# Mutating a helical minibinder against UPF0311 protein E5222_08330

The binder covered a patch of strands and bordering loops on UPF0311 protein E5222_08330, from Erythrobacteraceae. The strands offered aliphatic side chains mixed with polar ones, and the loops were rich in proline.

Target: MQRIIIATAAALVLAAPASAQESARERIAEEYPELELVYVSRVNIGAPLTIGETARGNRRLIPITGGSFEGPEMRGEVLPMGWDWQLDRGDGCTQIIADYFLRTDDGAVINIVNAGTLCPPDADGNPRPARTSPVFEPPLGKYEWLGQGGFIGTIGFDPAASEPHVVITVYRAK

Starting 66-residue minibinder: DDDDDEEEIEAVMFLLEFIFRYYGKEGKEYVKVLAERYKDNPDMQEALKEFAREYGLDDLLDLLRR

Predicted starting complex, target first:
Amino acid sequence: MQRIIIATAAALVLAAPASAQESARERIAEEYPELELVYVSRVNIGAPLTIGETARGNRRLIPITGGSFEGPEMRGEVLPMGWDWQLDRGDGCTQIIADYFLRTDDGAVINIVNAGTLCPPDADGNPRPARTSPVFEPPLGKYEWLGQGGFIGTIGFDPAASEPHVVITVYRAK
Amino acid sequence: DDDDDEEEIEAVMFLLEFIFRYYGKEGKEYVKVLAERYKDNPDMQEALKEFAREYGLDDLLDLLRR
Repeated sequence: MQRIIIATAAALVLAAPASAQESARERIAEEYPELELVYVSRVNIGAPLTIGETARGNRRLIPITGGSFEGPEMRGEVLPMGWDWQLDRGDGCTQIIADYFLRTDDGAVINIVNAGTLCPPDADGNPRPARTSPVFEPPLGKYEWLGQGGFIGTIGFDPAASEPHVVITVYRAK
Repeated sequence: DDDDDEEEIEAVMFLLEFIFRYYGKEGKEYVKVLAERYKDNPDMQEALKEFAREYGLDDLLDLLRR
């Protein structure tokens, strides 16, 4: 009895395009890592040691003379040792490679090598904010996770501090 | 040691050059903090004046000439 209804084909067309767009958004969100604060630090600096023009560019070293850091899972002092190896480049930016040490309040000594590029504002006066890629070498145990992840740093200053310094904020990519 | 004052002046001037080169004139208020901190250091005051002249910070020059 009765051949009826040819009207069921329309539902298939609507589901496929919407499903594909939702899947693309989900993939983009899953591939975009979140940032989690590790610490904020004040890194005290001393007088530059100038080498001058070298085969690699114009070189100077900035001594690290102390400071402190604080974050949700770690805190302590910046040790008064180490150097920021700065190189002025032909594009007007400065490469930084700061190799120095942290001591946590519970006694762990951690090396950090914080590398990045400092660029002045562009020709239109727009800022080009510094971002760094710190690499840590922690002792095994409580802080070994510092050696196991990806990290991003920022550079600023504290207008209320009177000692020569920079503010380094470190984030973990989750 | 009094020779440490010269090293400190060099560090402060480097920080100010860093701020003004990479963050622009946002560091203007920081020069005022430094001027007050180092009010009894004539060599630092002269260095701050030279910096203010170089960067065209006329209102800070008036403050620093006290």

All structures and effects here came from a prediction model rather than measurement, and real binding may differ. Each mutant was made from the working design, the best so far. Below, residues numbered under 40 belong to the binder, and higher numbers to the target.

## F18W

Phe18, in the first helix, lay against the target's Leu118, Ile155 and Val166. Tryptophan was predicted to bind about equally well and was not kept. It met the same residues, so the larger ring apparently added little.

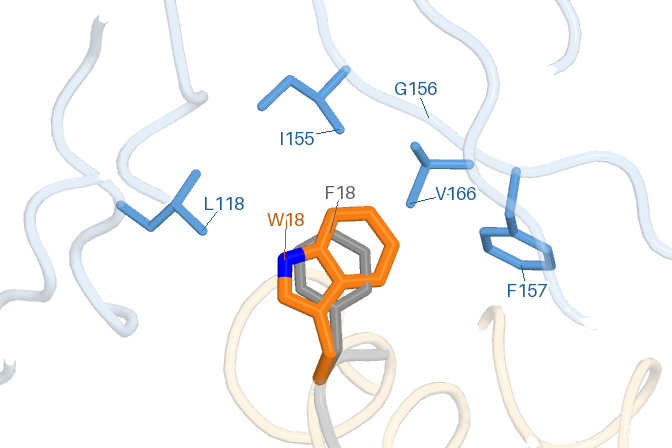
F18W near target Leu118, Ile155 and Val166, with the old side chain gray, the new one orange and target residues blue. Dashes in these pictures mark polar contacts in a single prediction; the text goes by what most predictions agree on, which may be fewer bonds.

## D5N, E26K and Y30A

Asp5 had no steady contact, and Glu26 only grazed Phe157. Tyr30, in the second helix, covered Phe157, Pro159 and Ala161 and hydrogen-bonded to the Ala161 backbone. The mutant was a predicted loss. None of the replacements held a contact, and removing the tyrosine ring seemed the likeliest cause.

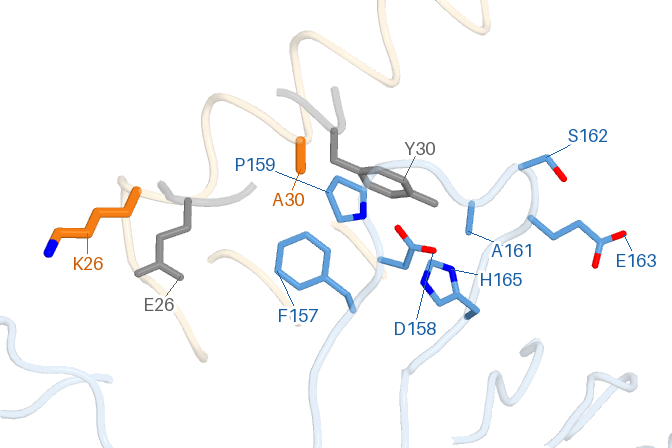
Y30A and E26K beside target Phe157, Pro159 and Ala161.

## F14M, I19M and Y30F

Phe14 sat among Ile45, Pro48, Arg60 and Ile62, while Ile19 and Tyr30 shared Phe157. These mutations were predicted to destabilize the complex. The binder could not be placed reliably, leaving no contacts to explain why.

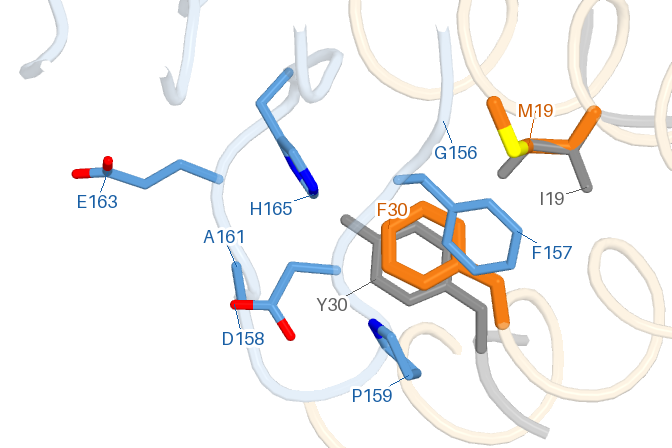
Y30F and I19M with target Phe157, Pro159 and Ala161.

## Y22F and Y30Q

Tyr22 hydrogen-bonded to Thr94 and rested on Leu118, Cys119 and Pro120; Tyr30 lay along the Phe157 loop. Predicted binding was essentially unchanged, and the starting design stayed. Phe22 kept the packing without the hydrogen bond, Gln30 only brushed Pro159, and Arg21 gained a salt bridge to Asp88 while nearing the like-charged Arg60. Gains and losses may have cancelled.

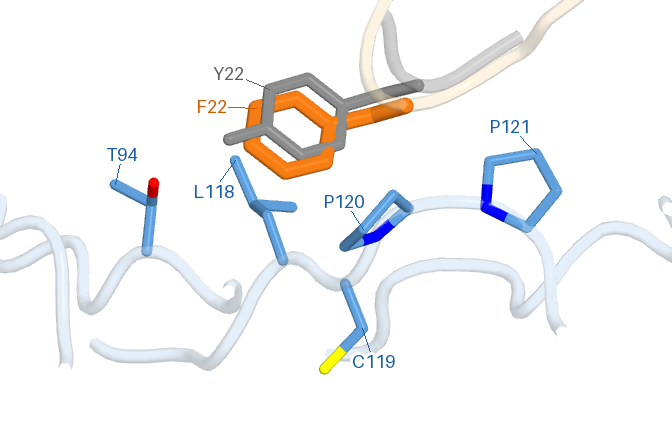
Y22F among target Thr94, Leu118, Cys119 and Pro120.

## R21K, Y22F and R37A

All three old residues made hydrogen bonds: Arg21 to the Gly92 backbone, Tyr22 to Thr94 and Arg37 to Ser162. The mutant was predicted to bind more tightly and became the working design. Lys21 leaned on Pro120, Phe22 kept its ring contacts, and Ala37 scarcely reached Ser162. Those hydrogen bonds thus looked dispensable, perhaps because they barely repaid the cost of shedding water, but no single mutation could be credited.

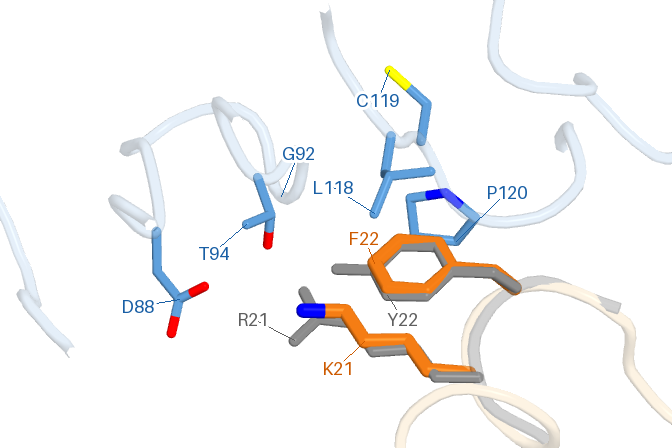
Y22F and R21K near target Gly92, Thr94 and Pro120.

## E10F and K21Y

Glu10 touched Ala47 and Pro48, and Lys21 touched Pro120. With both made aromatic, the design was expected to be a weaker binder. The rings kept those partners and Tyr21 hydrogen-bonded to the Gly92 backbone, but Phe14 lost Ile45. The added bulk may have nudged the helix.

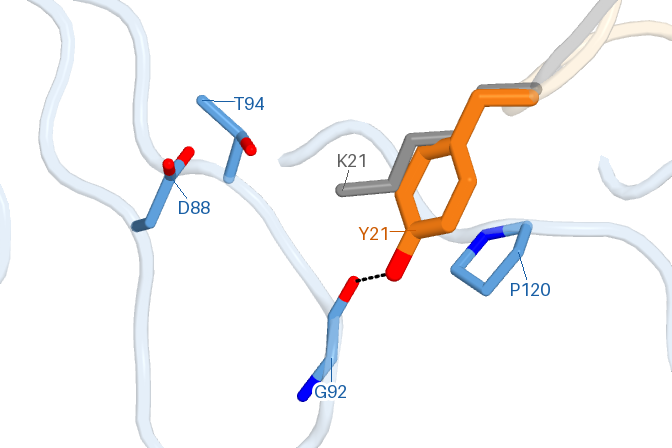
K21Y beside target Gly92 and Pro120.

## E8L

Glu8 made only glancing contact with Pro164. Leucine brought a predicted gain and was carried forward. It settled onto the proline, and binder Tyr38 gained contact with Ser162. A proline ring presents a small hydrocarbon face, which probably suited leucine better than a carboxylate.

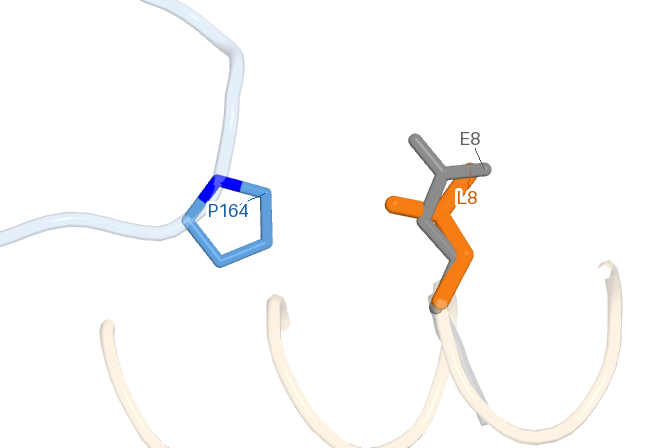
E8L next to target Pro164.

## L8E and Y30W

Leu8 covered Pro164, while Tyr30 touched Phe157 and Pro159 and bonded to the Ala161 backbone. This pair was predicted to bind worse. Glu8 held no steady contact, Trp30 kept the hydrogen bond but traded Phe157 for Pro164, and Tyr38 left Ser162. Undoing the previous gain probably contributed, so the tryptophan's own effect was unclear.

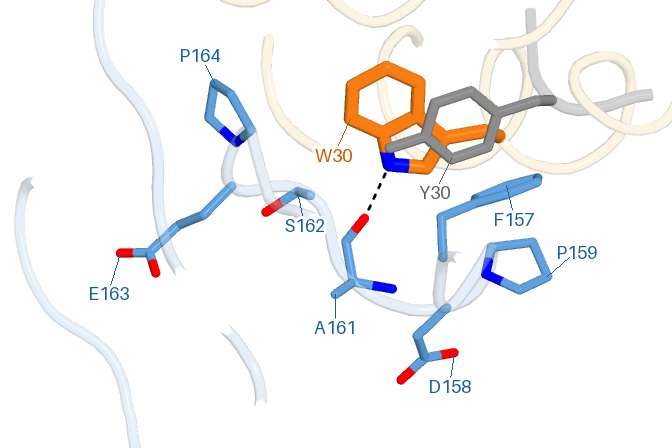
Y30W with target Phe157, Pro159, Ala161 and Pro164.

## F14Y and L34Y

Phe14 lay against Ile45, Pro48, Arg60 and Ile62, and Leu34 against Ser162. The two tyrosines were predicted to stabilize the complex, and both entered the working design. Tyr14 gave up Ile45 but hydrogen-bonded to Gln86, while Tyr34 stayed on Ser162. Binder Leu15 picked up Ile45, and both it and Phe18 reached Phe157. A hydroxyl plausibly suited the partly polar site around position 14, although neither mutation was tested alone.

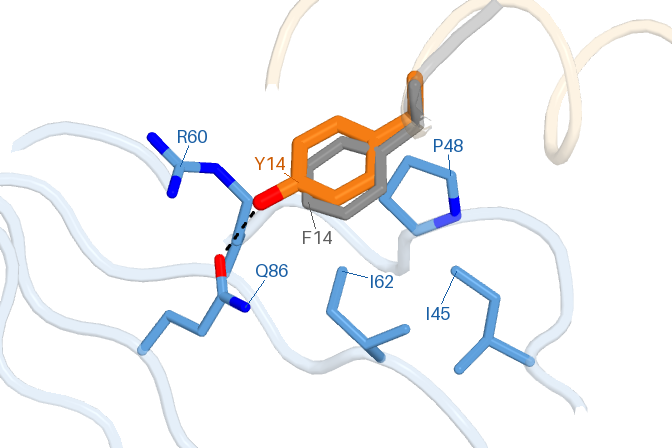
F14Y among target Pro48, Arg60, Ile62 and Gln86.

## A11K, F22L and Y34S

Ala11 nestled against Gly46 and Pro164, Phe22 against Thr94, Leu118, Cys119 and Pro120, and Tyr34 against Ser162. The predicted loss was large. No dependable binding arrangement emerged, so crowding by lysine and the removal of two rings remained only possible explanations.

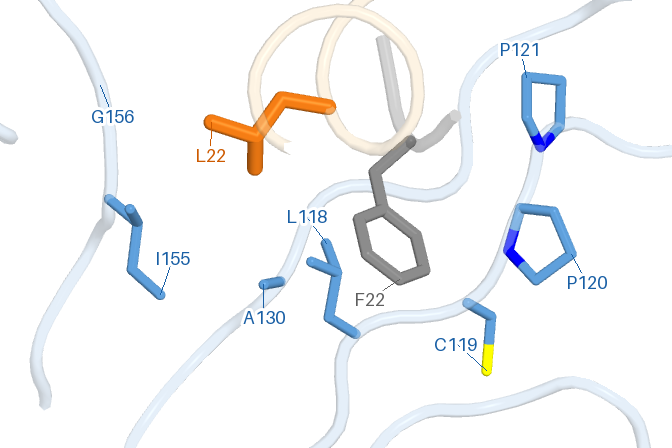
F22L near target Leu118, Cys119 and Pro120.

## L8S, Y23M and E29W

Leu8 contacted Pro164, Tyr23 contacted Phe157, and Glu29 skimmed Pro159. The mutant was predicted to bind far more weakly. Met23 retained Phe157 and Trp29 lay on Pro159, but Ser8 hardly reached Pro164. Phe22 also lost Thr94, and Tyr34 and Tyr38 lost Ser162, suggesting a loosening across both helices.

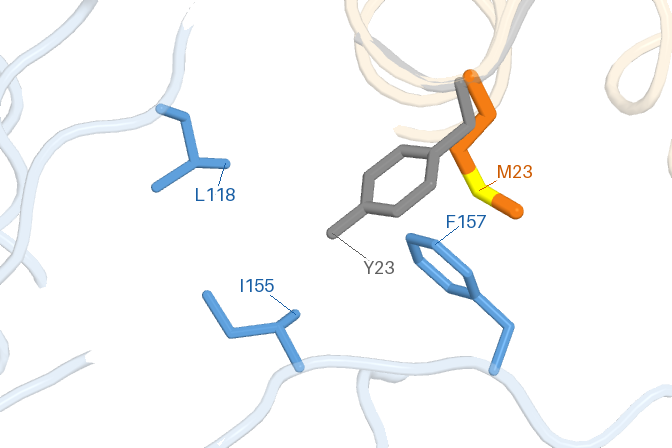
Y23M beside target Leu118, Ile155 and Phe157.

## L8Y

Leu8 rested on Pro164. Tyrosine there was predicted to bind worse. It still met the proline, and Tyr34 gained hydrogen bonds to the Ser162 and Glu163 backbones, while Ala37 lost Ser162. The contacts did not clearly explain the result; leucine may simply have fitted better.

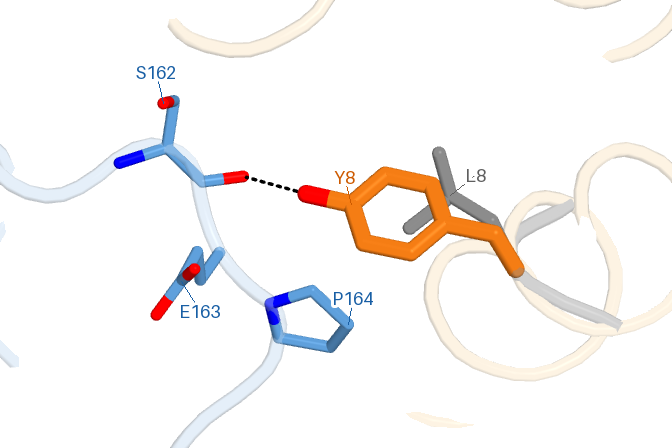
L8Y with target Ser162, Glu163 and Pro164.

## K21R

Lys21 now lay loosely near Asp88, Gly92, Thr94, Pro120 and Pro121. Restoring arginine made no appreciable predicted difference, so lysine stayed. Arg21 formed a salt bridge with Asp88 and a hydrogen bond to Thr94, but repulsion from nearby Arg60 may have offset both.

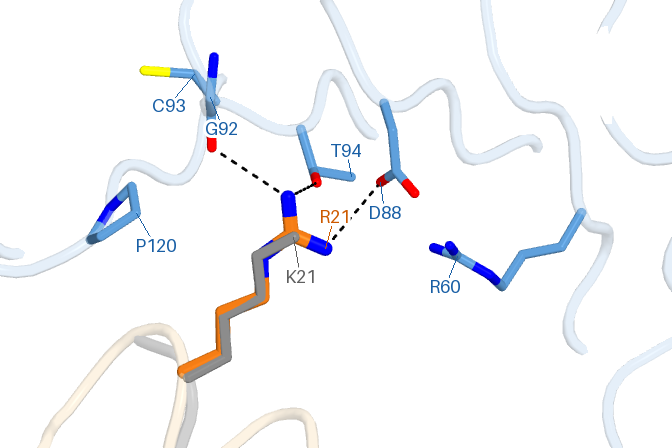
K21R near target Arg60, Asp88 and Thr94.

## A11H, L15N and K21H

Ala11 touched Gly46 and Pro164, Leu15 spanned Ile45, Phe157 and Pro164, and Lys21 was only lightly engaged. The result was expected to be a much weaker binder. His11 added Ala47, and His21 stayed peripheral. Asn15 bonded to the His165 backbone but lost Ile45 and Phe157, while Leu8 left Pro164 and Tyr14 left Arg60. Crowding at 11 and a polar group in the hydrophobic centre were both plausible causes.

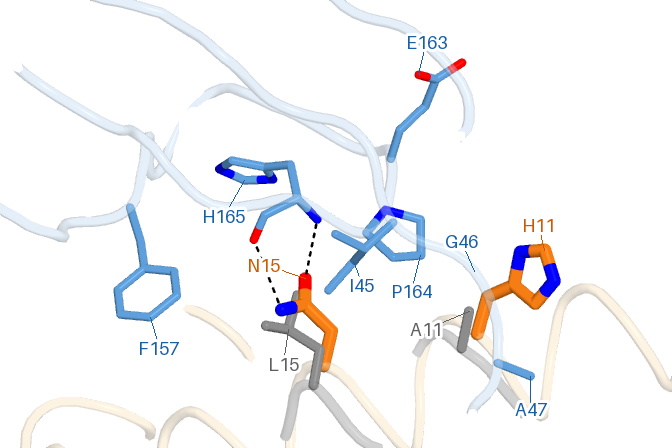
L15N and A11H among target Ile45, Gly46, Phe157, Pro164 and His165.

## A11I, K21E and Y34W

Ala11 sat against Gly46 and Pro164, Lys21 hovered near Asp88, and Tyr34 touched Ser162. The combination was predicted to destabilize the complex severely. Ile11 added Ile45 and Ala47, Glu21 only brushed Pro120 and Pro121, and Trp34 bonded to the Ser162 backbone. However, Glu10 lost Ala47, Val12 lost Pro164 and Tyr14 lost Arg60, as though the larger residue at 11 had displaced the helix. The other mutations may also have contributed.

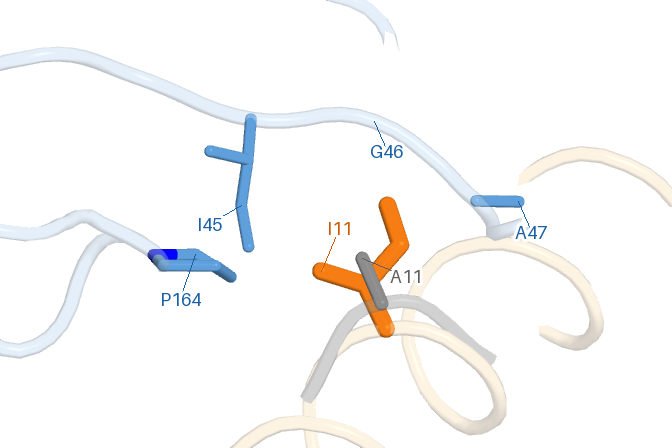
A11I beside target Ile45, Gly46, Ala47 and Pro164.

## K21Q, Y30E and Y38N

Lys21 was at the interface's edge, Tyr30 covered Phe157 and Pro159, and Tyr38 lay on Ser162 and bonded to its backbone. A large predicted loss followed. Gln21 and Asn38 made only faint contacts, Glu30 retained just Phe157, and Tyr14, Leu15 and Phe18 each lost a partner. Removing both rings probably deprived the target loop of support.

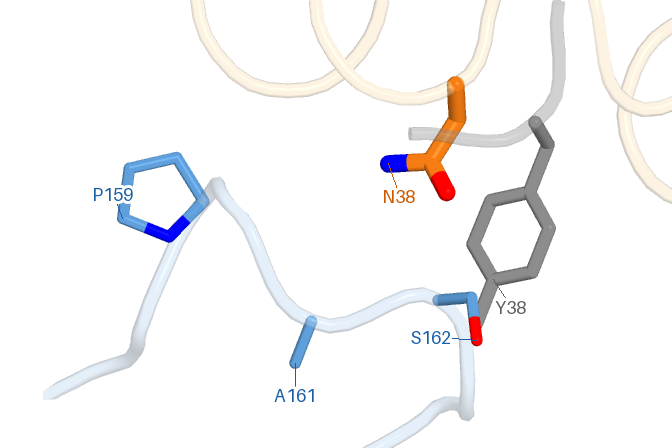
Y38N near target Pro159, Ala161 and Ser162, with the old binder laid onto the new pose.

## The final design: E8L, F14Y, R21K, Y22F, L34Y and R37A

The best design had a confidently modelled interface and was predicted to bind far better than the start.

Final sequence: DDDDDEELIEAVMYLLEFIFKFYGKEGKEYVKVYAEAYKDNPDMQEALKEFAREYGLDDLLDLLRR

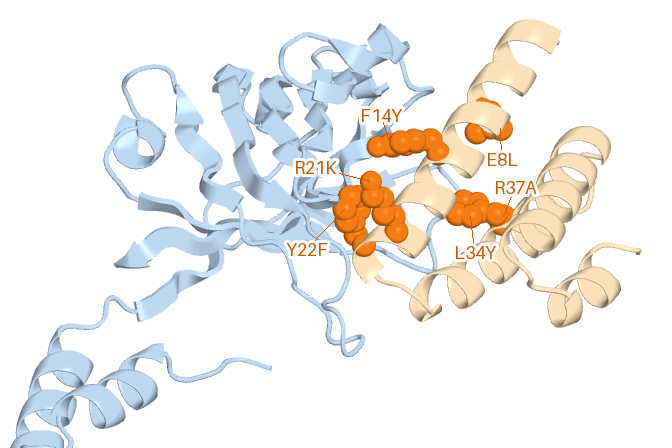
The final complex, with the target pale blue, the binder pale orange and side chains that differ from the start as orange spheres.

## What the target wanted

The predictions favored a largely hydrophobic face on the binder's first helix: Leu8 on target Pro164, a small Ala11 against Gly46, nonpolar Leu15 and Ile19 by Phe157, and aromatic rings at 18 and 22 around Leu118. At 14 they favored a tyrosine able to reach Gln86. On the second helix, tyrosines at 30, 34 and 38 covered the target loop from Phe157 to Ser162. Position 21 accepted lysine or arginine. Of the retained mutations, only E8L showed a predicted gain in isolation.

The predictions argued against glutamate or tyrosine at 8. Less certainly, because the mutations came in groups, they disfavored bulk at 11, a polar residue at 15 and stripping rings from the second helix, although Y30Q was tolerated alongside Y22F. Extra hydrogen bonds or a salt bridge did not by themselves ensure tighter predicted binding.